Engineer: This site poses a mixed chemical problem: exposed leucines and methionines that favor burial lie among charged and polar side chains that need partners if water is displaced. The target is a putative bacterial pre-16S rRNA nuclease, or possibly one domain of it.

Target sequence: MKYLGIDYGTKRIGLAIGDDMTKLALPLTTLTSQSEKDALAAITRIIMEEHIGKAVVGKPTTKEGKFRSITKHAETFCKKLYLHAGIQVVFFDERLTSKAADALIRERSQQGAGRDELAAMVILQNYLDWQLNTGV

Starting 71-residue minibinder: DELERLLREFREAFREFLEELVAGNLRAAEELFEEMRELARRISREDSRLRERMEKAIEFYRDLLEAKRRQ

Computed backbone of the complex, before any changes:
Amino acid sequence: MKYLGIDYGTKRIGLAIGDDMTKLALPLTTLTSQSEKDALAAITRIIMEEHIGKAVVGKPTTKEGKFRSITKHAETFCKKLYLHAGIQVVFFDERLTSKAADALIRERSQQGAGRDELAAMVILQNYLDWQLNTGV
Amino acid sequence: DELERLLREFREAFREFLEELVAGNLRAAEELFEEMRELARRISREDSRLRERMEKAIEFYRDLLEAKRRQ
Repeated sequence: MKYLGIDYGTKRIGLAIGDDMTKLALPLTTLTSQSEKDALAAITRIIMEEHIGKAVVGKPTTKEGKFRSITKHAETFCKKLYLHAGIQVVFFDERLTSKAADALIRERSQQGAGRDELAAMVILQNYLDWQLNTGV
Repeated sequence: DELERLLREFREAFREFLEELVAGNLRAAEELFEEMRELARRISREDSRLRERMEKAIEFYRDLLEAKRRQ
């Protein structure tokens, strides 16, 4: 029913929330300056409080070839989150993002505020749109 | 099926809103924002369980519009 979108990073983790009824994603918050253990606990708490049924974790872009180690960290994080929270965790790599959403994230990141939860919102919105297009 | 139609129209208006906002077409973005507001009211009337969620979405989109105006 409810979904948590996650823009994974080792220093900052962006969170977004959405649902099956509206298929709309909204930014939620950013987790900063935390150990992985503290991040997992905080996310698990949000999952329980918001009644999240599925988490959607963004897969780092591979077209830049930038960080294969960050992909491994994200995969490990997904496994740990599943074990901690007991909900399905999807590692989502589909880039059907509108150019407008990407440009908006770039513009707001220049202001230094809210970029991680906006990125999480885009990840989750792409997943929800993908579900609508495929009937999943 | 009126609710499903309204939600589809809302999502389409939102996509257009983002495109106009990024393009800097503030008048067009404002018109689409008002269309989304009207659709949100109709959605909330069709299913009152969605009222709070639609209000939060509209509040966020208003913030996006205001942030762009200040640029």

Analyst: The structures are predictions, and every binding outcome is inferred from them, with nothing measured. The binder meets the target with its first and third helices. Each design is compared with the parent sequence, meaning the best so far.

Engineer: Start with R53H/A67Y, in helix 3. The binder's R53 forms a salt bridge with target D19 near the like-charged K2, and A67 grazes target R108. Would you expect this to loosen the hold?

Analyst: Yes, it is predicted to loosen. H53 rests on target L26, while Y67 lies against L104, R108 and Q111 and hydrogen-bonds to E107. The binder shifts and its K68 loses a salt bridge to E107, so the added bulk may displace existing contacts.

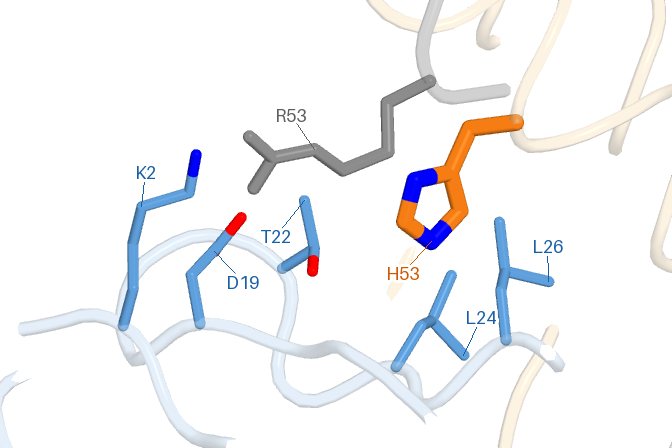
R53H near target K2, D19 and L26, with the old side chain gray, the new one orange and target residues blue. The close-ups each come from a single predicted structure, whose polar contacts are dashed; the text follows the consensus of the predictions, so the two can differ.

Engineer: In R49G/K68Q, R49 only brushes target M21, while K68 pairs with target E107. Weaker or stronger?

Analyst: Neither, by prediction, so the parent sequence stays. G49 has no stable contact and Q68 hardly reaches E107. That salt bridge seems dispensable, perhaps because water competes well for exposed charges.

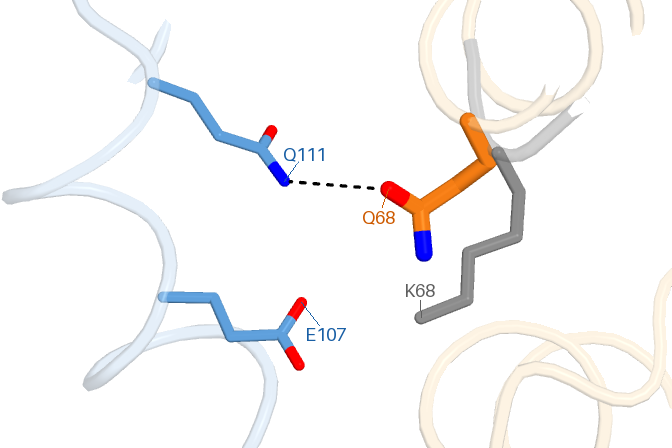
K68Q beside target E107 and Q111.

Engineer: R53Y alone replaces the arginine paired with target D19. Is it an improvement?

Analyst: No, it is computed to be on par and is not kept. Y53 hydrogen-bonds to the target backbone at I17 and L24 and leans on T22 and L26, plausibly offsetting the lost salt bridge.

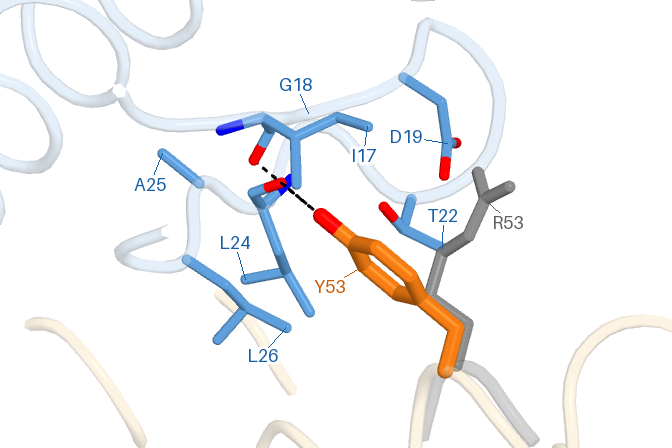
R53Y among target I17, D19, T22, L24 and L26.

Engineer: R15Y/V22G is in helix 1. R15 barely reaches target D129, and V22 sits against target A100, A103 and L104. Does this design hold more tightly?

Analyst: Seemingly yes, in the model, and it becomes the parent sequence. Y15 packs against target L96, Q125 and D129 and hydrogen-bonds to N126 and D129, while G22 makes little contact. The binder shifts, bringing its F14 onto target M121 and its E19 into a hydrogen bond with S98. Tyrosine's ring and hydroxyl may suit this polar patch, and glycine may make room, but the credit is shared.

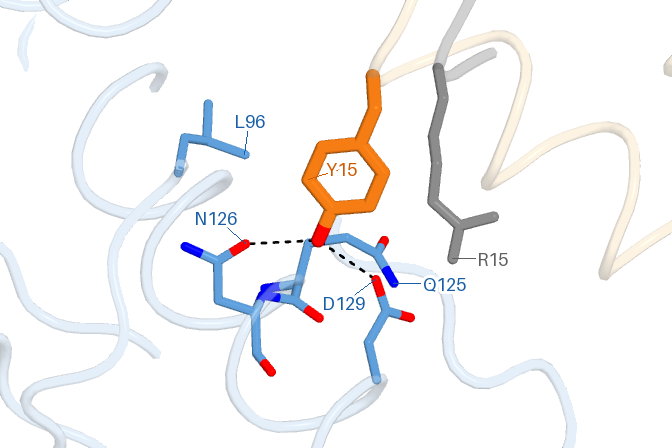
R15Y with target L96, Q125, N126 and D129.

Engineer: Next is A67I/Q71L. A67 skims target R108, and the terminal Q71 hydrogen-bonds to target E107. Should the hold loosen?

Analyst: Yes, the predicted loss is large. I67 packs against R108, but leucine cannot replace glutamine's hydrogen bond, and binder E19 loses its bond to S98. Greasy side chains may suit this charged edge poorly, though either change could be responsible.

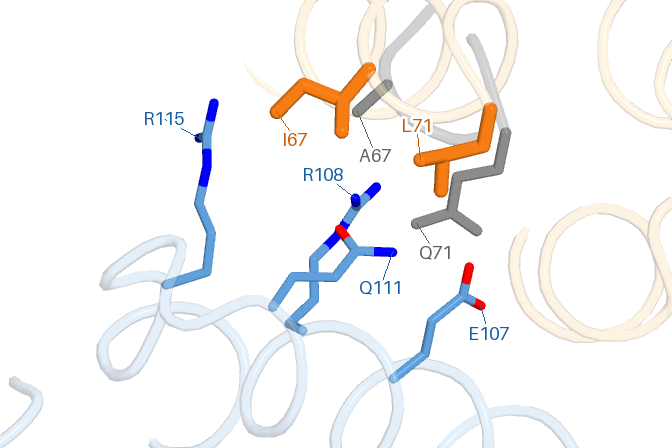
Q71L and A67I facing target E107, R108, Q111 and R115.

Engineer: Consider R11N/L50V. R11 hydrogen-bonds to the backbone of target T22, lies along K23, L24 and Q125, and forms a salt bridge with D129. L50 rests on T22. Weaker or stronger?

Analyst: Much weaker, as predicted. No reliable bound arrangement emerges, so there are no new contacts to interpret. Both replacements are shorter and may fail to reach their partners.

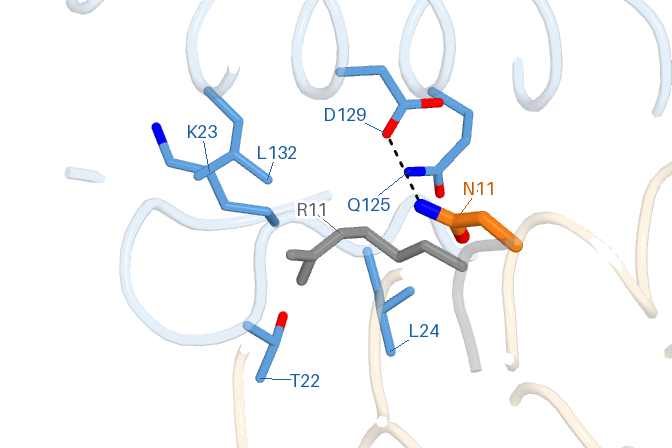
R11N near target T22, K23, L24, Q125 and D129.

Engineer: R11D/Y15M replaces that arginine along with the tyrosine bonded to target N126 and D129. Does it improve on the parent sequence?

Analyst: No, it is a predicted step backward. D11 hydrogen-bonds to target Q125 but puts negative charge near D129, and M15 only grazes the patch. Repulsion and the missing tyrosine hydroxyl could both contribute.

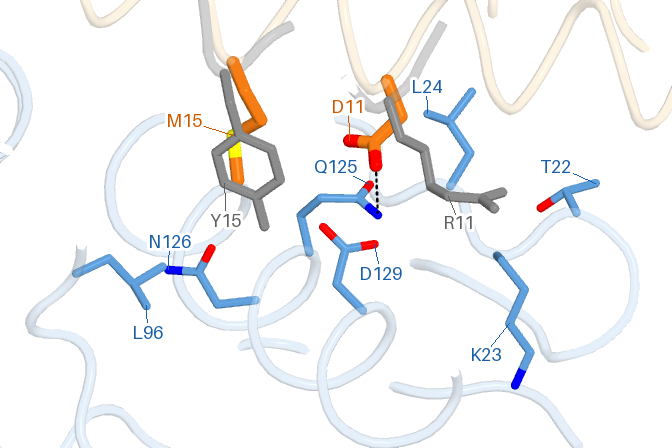
R11D and Y15M with target T22, L96, Q125, N126 and D129.

Engineer: In F10A/A57V, F10 covers target L24, and A57 in helix 3 lightly touches target L26. Is the grip tighter?

Analyst: Seemingly not; the modelled grip loosens greatly. A10 loses steady contact, while V57 reaches L24 and L26. The binder moves, and its F14 leaves target M121 and Q125 for L24. Removing a ring here while adding bulk nearby probably upsets the hydrophobic fit.

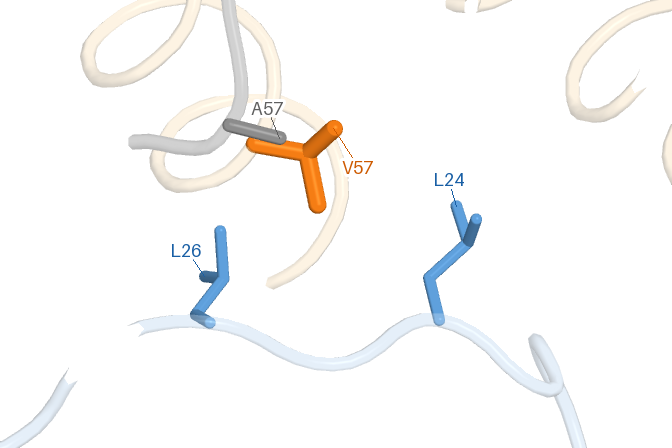
A57V next to target L24 and L26.

Engineer: R11Q by itself replaces the arginine spanning target T22 and D129. Would you expect a looser hold?

Analyst: Yes, it loosens in the prediction. Q11 hydrogen-bonds to the backbone of target K23 and touches L24, but has no salt bridge to D129. A neutral amide apparently does only part of arginine's job.

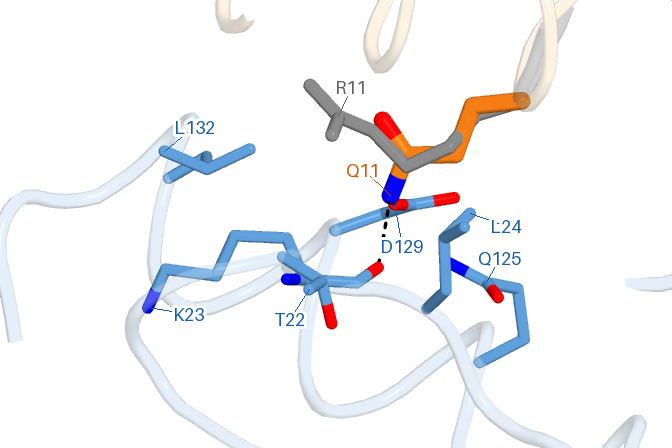
R11Q with target T22, K23, L24 and D129.

Engineer: And R11L, where the arginine also lies along target K23, L24 and Q125: weaker or stronger?

Analyst: Far weaker, by computation. L11 merely brushes target T22, K23, L24 and L132. Leucine offers neither charge nor a side-chain hydrogen bond, which suggests that hydrocarbon alone is insufficient here.

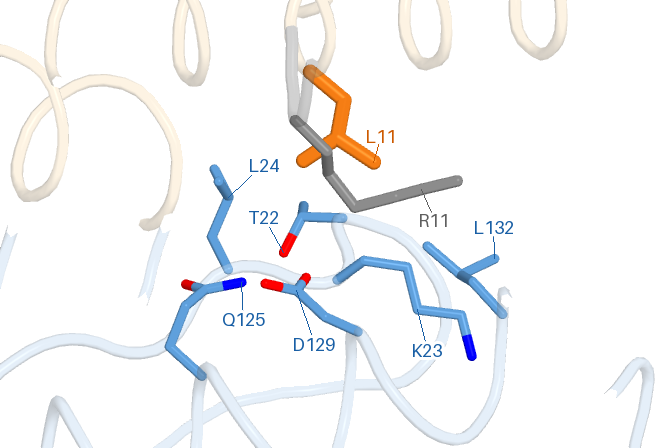
R11L near target T22, K23, L24 and L132.

Engineer: Take L7M/Y15R. L7 sits on target T22 and L24, and Y15 on the patch around N126 and D129. Is this an improvement?

Analyst: No, the prediction puts it behind. M7 keeps leucine's partners, and R15 forms a salt bridge with D129 but lacks tyrosine's packing and its bond to N126. That points toward Y15 mattering, without clearing the methionine.

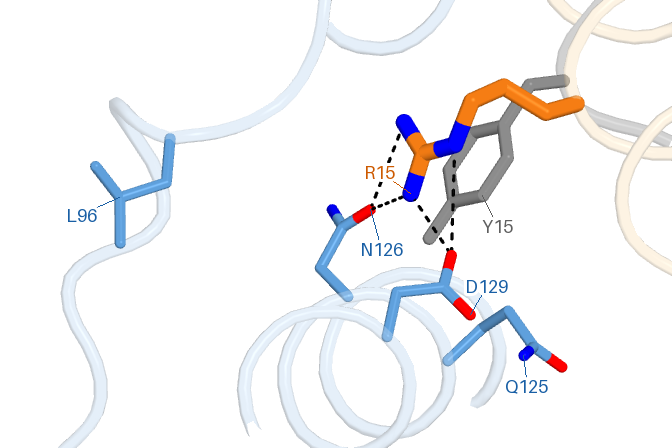
Y15R facing target L96, Q125, N126 and D129.

Engineer: In L18F/A23Y, L18 loosely borders target L96, A101, L104, L118 and V122, and A23 grazes target A100. Does it hold more tightly?

Analyst: Seemingly not; its predicted grip loosens. F18 packs against A101, L104, L118, M121 and V122, and Y23 against A100. Yet the binder's L7, Y15 and L21 lose contact with target L24, L96 and L104, respectively. Filling one space may pry the neighbors away.

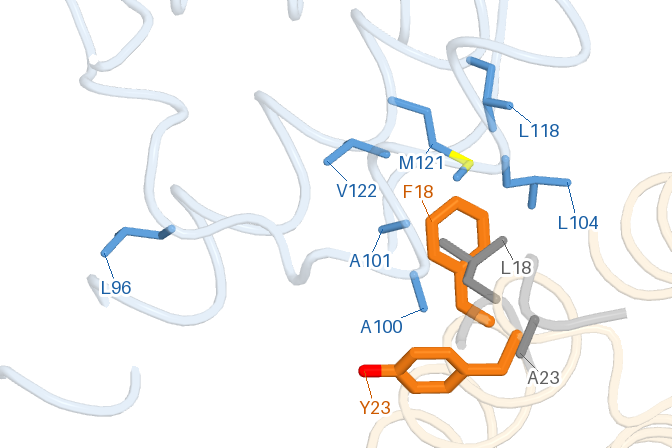
L18F and A23Y among target A100, A101, L104, L118, M121 and V122.

Engineer: R11E replaces the arginine that pairs with target D129 and bonds to the T22 backbone. Should that loosen the hold?

Analyst: Yes, it is predicted to loosen sharply. E11 hydrogen-bonds to target Q125 but sits near the like-charged D129, and binder Y15 no longer packs against L96 or D129. Turning attraction into repulsion is the likely cost.

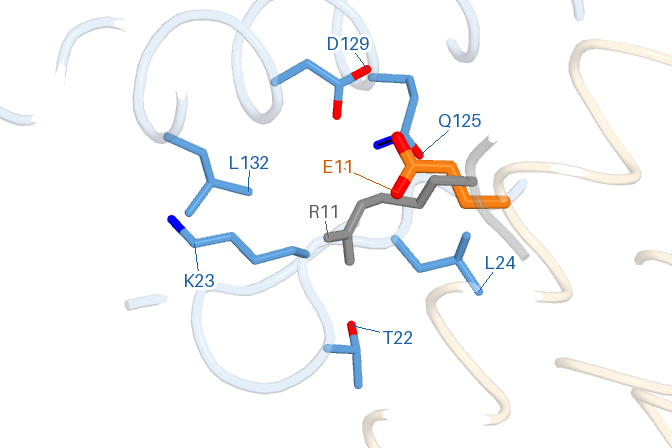
R11E beside target T22, Q125 and D129.

Engineer: R11A/R49P removes the same link between target T22 and D129, plus R49's faint contact with target M21. Weaker or stronger?

Analyst: The prediction is far weaker, with no trustworthy placement of the binder. Alanine lacks arginine's reach and charge, and proline may disturb helix 3; their effects cannot be separated.

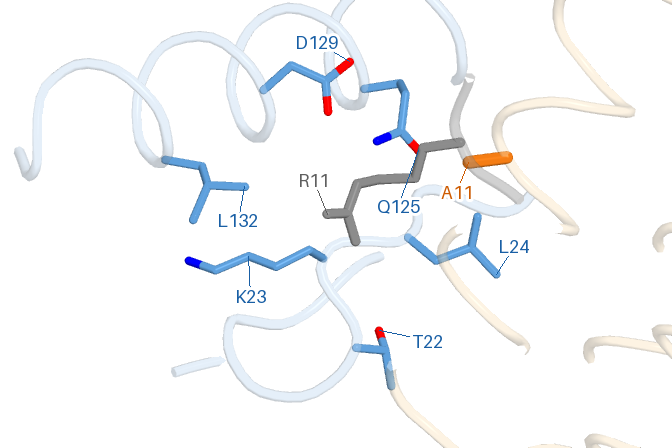
R11A near target T22, K23, L24 and D129.

Engineer: G22L alters a glycine that scarcely touches target A100 and L104. Is it an improvement?

Analyst: No, it is a computed setback, although leucine usually favors helices more than glycine does. L22 reaches target A103, L104 and E107, but the binder's Y15, E19 and L21 lose contacts with L96, S98 and L104. The side chain may act as a wedge.

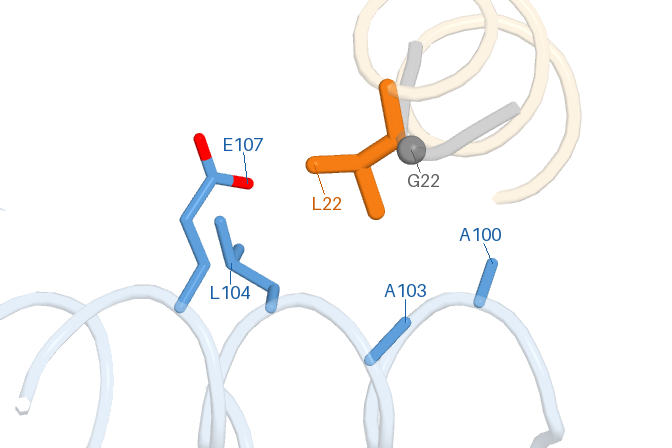
G22L against target A100, A103, L104 and E107.

Engineer: G22Y/R49M changes that glycine near target A100 and L104, and the arginine grazing target M21. Does it grip more tightly?

Analyst: Seemingly not; the expected grip is much looser. Y22 takes up contact with target L104 while binder L21 loses it, and M49 finds no steady partner. This fits crowding at position 22, though M49 may contribute.

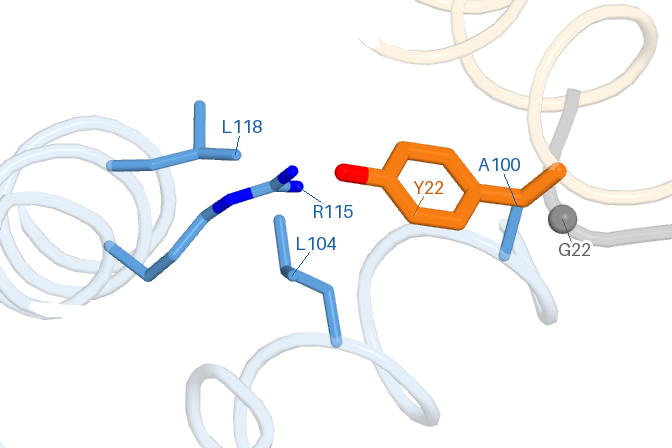
G22Y with target A100, L104, R115 and L118.

Engineer: L3E, near the start of helix 1, replaces a leucine with no lasting target contact. Would you expect the hold to loosen?

Analyst: No, it is predicted to tighten greatly, and this becomes the parent sequence. E3 has no lasting contact either. Elsewhere, binder F14 gains target V122 and L18 gains L118, while R53 loses its salt bridge to D19 and R49 nears the like-charged K2. The contacts do not really explain the gain. Glutamate often stabilizes a helix's N-terminal end, but that is conjecture here.

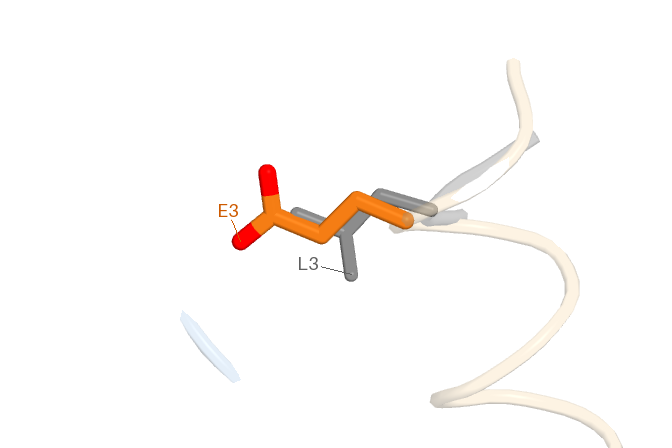
L3E, with no target residue close enough to be drawn.

Engineer: In F10W/A23V, F10 rests on target L24 and A23 brushes target A100. Weaker or stronger?

Analyst: Weaker, according to the model. W10 and V23 keep those partners, but binder L50 leaves target T22 and Q71 loses its bond to E107, despite a new bond from K56 to the L28 backbone. The larger ring may nudge helix 3, though valine's part is unresolved.

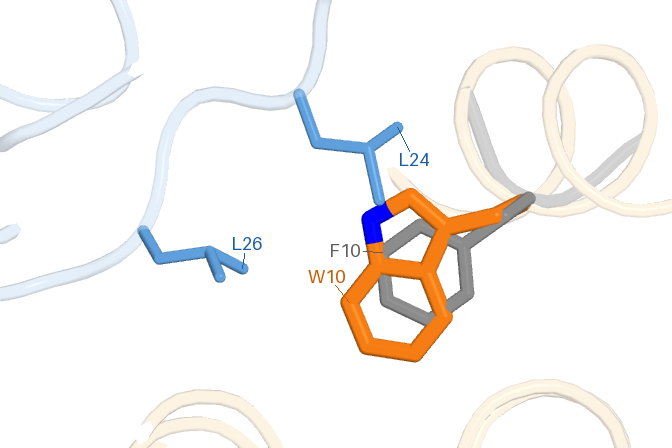
F10W beside target L24 and L26.

Engineer: In L7W/R70M, L7 lies against target T22 and L24, while R70 has no steady partner. Is this an improvement on the parent sequence?

Analyst: No, it is a large predicted step backward. W7 sits on target M21 and T22, and M70 remains unengaged. The binder shifts, pulling its F14 off target M121 and V122. Tryptophan may be too bulky here, although an indirect effect of M70 is possible.

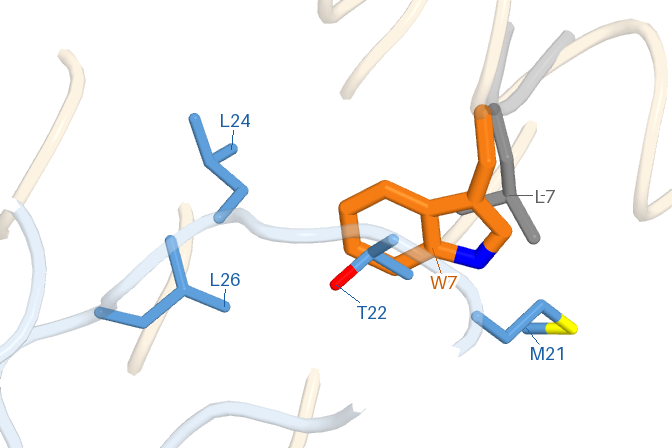
L7W near target M21, T22, L24 and L26, with the old binder laid onto the new pose.

Engineer: Which design comes out best overall?

Analyst: The one carrying L3E/R15Y/V22G, with a confidently modelled interface and far better predicted binding than the start.

Its sequence is: DEEERLLREFREAFYEFLEELGAGNLRAAEELFEEMRELARRISREDSRLRERMEKAIEFYRDLLEAKRRQ

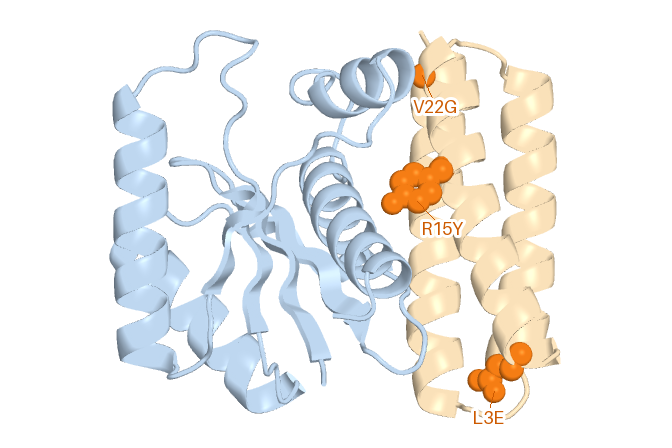
The final complex, with the target pale blue, the binder pale orange and side chains that differ from the start as orange spheres.

Engineer: What does this target want from a binder?

Analyst: The predictions favor a close hydrophobic fit flanked by well-placed polar groups. The binder's L7, F10 and M54 cover target L24, while F14, L18, F60, Y61 and L64 share the surface around L118, M121 and V122. Several of those positions are unvaried, so their roles rest on contacts alone.

The clearest predicted preference is arginine at binder position 11, long enough to link the target's T22 backbone with D129 and charged to suit that aspartate. The models also favor tyrosine at 15 for target N126 and D129, though it never changes alone, glycine at 22 beside A100 and L104, and glutamate at 3, away from the target. The salt bridges from R53 and K68 look replaceable in the starting design.

They disfavor acidic or purely hydrophobic residues at 11 and bulk at 22. Paired changes also caution against larger rings at 7, 10 and 18, alanine at 10, and hydrophobic replacements at the E107 edge. Added contacts appear worth little here when they displace the ones already in place.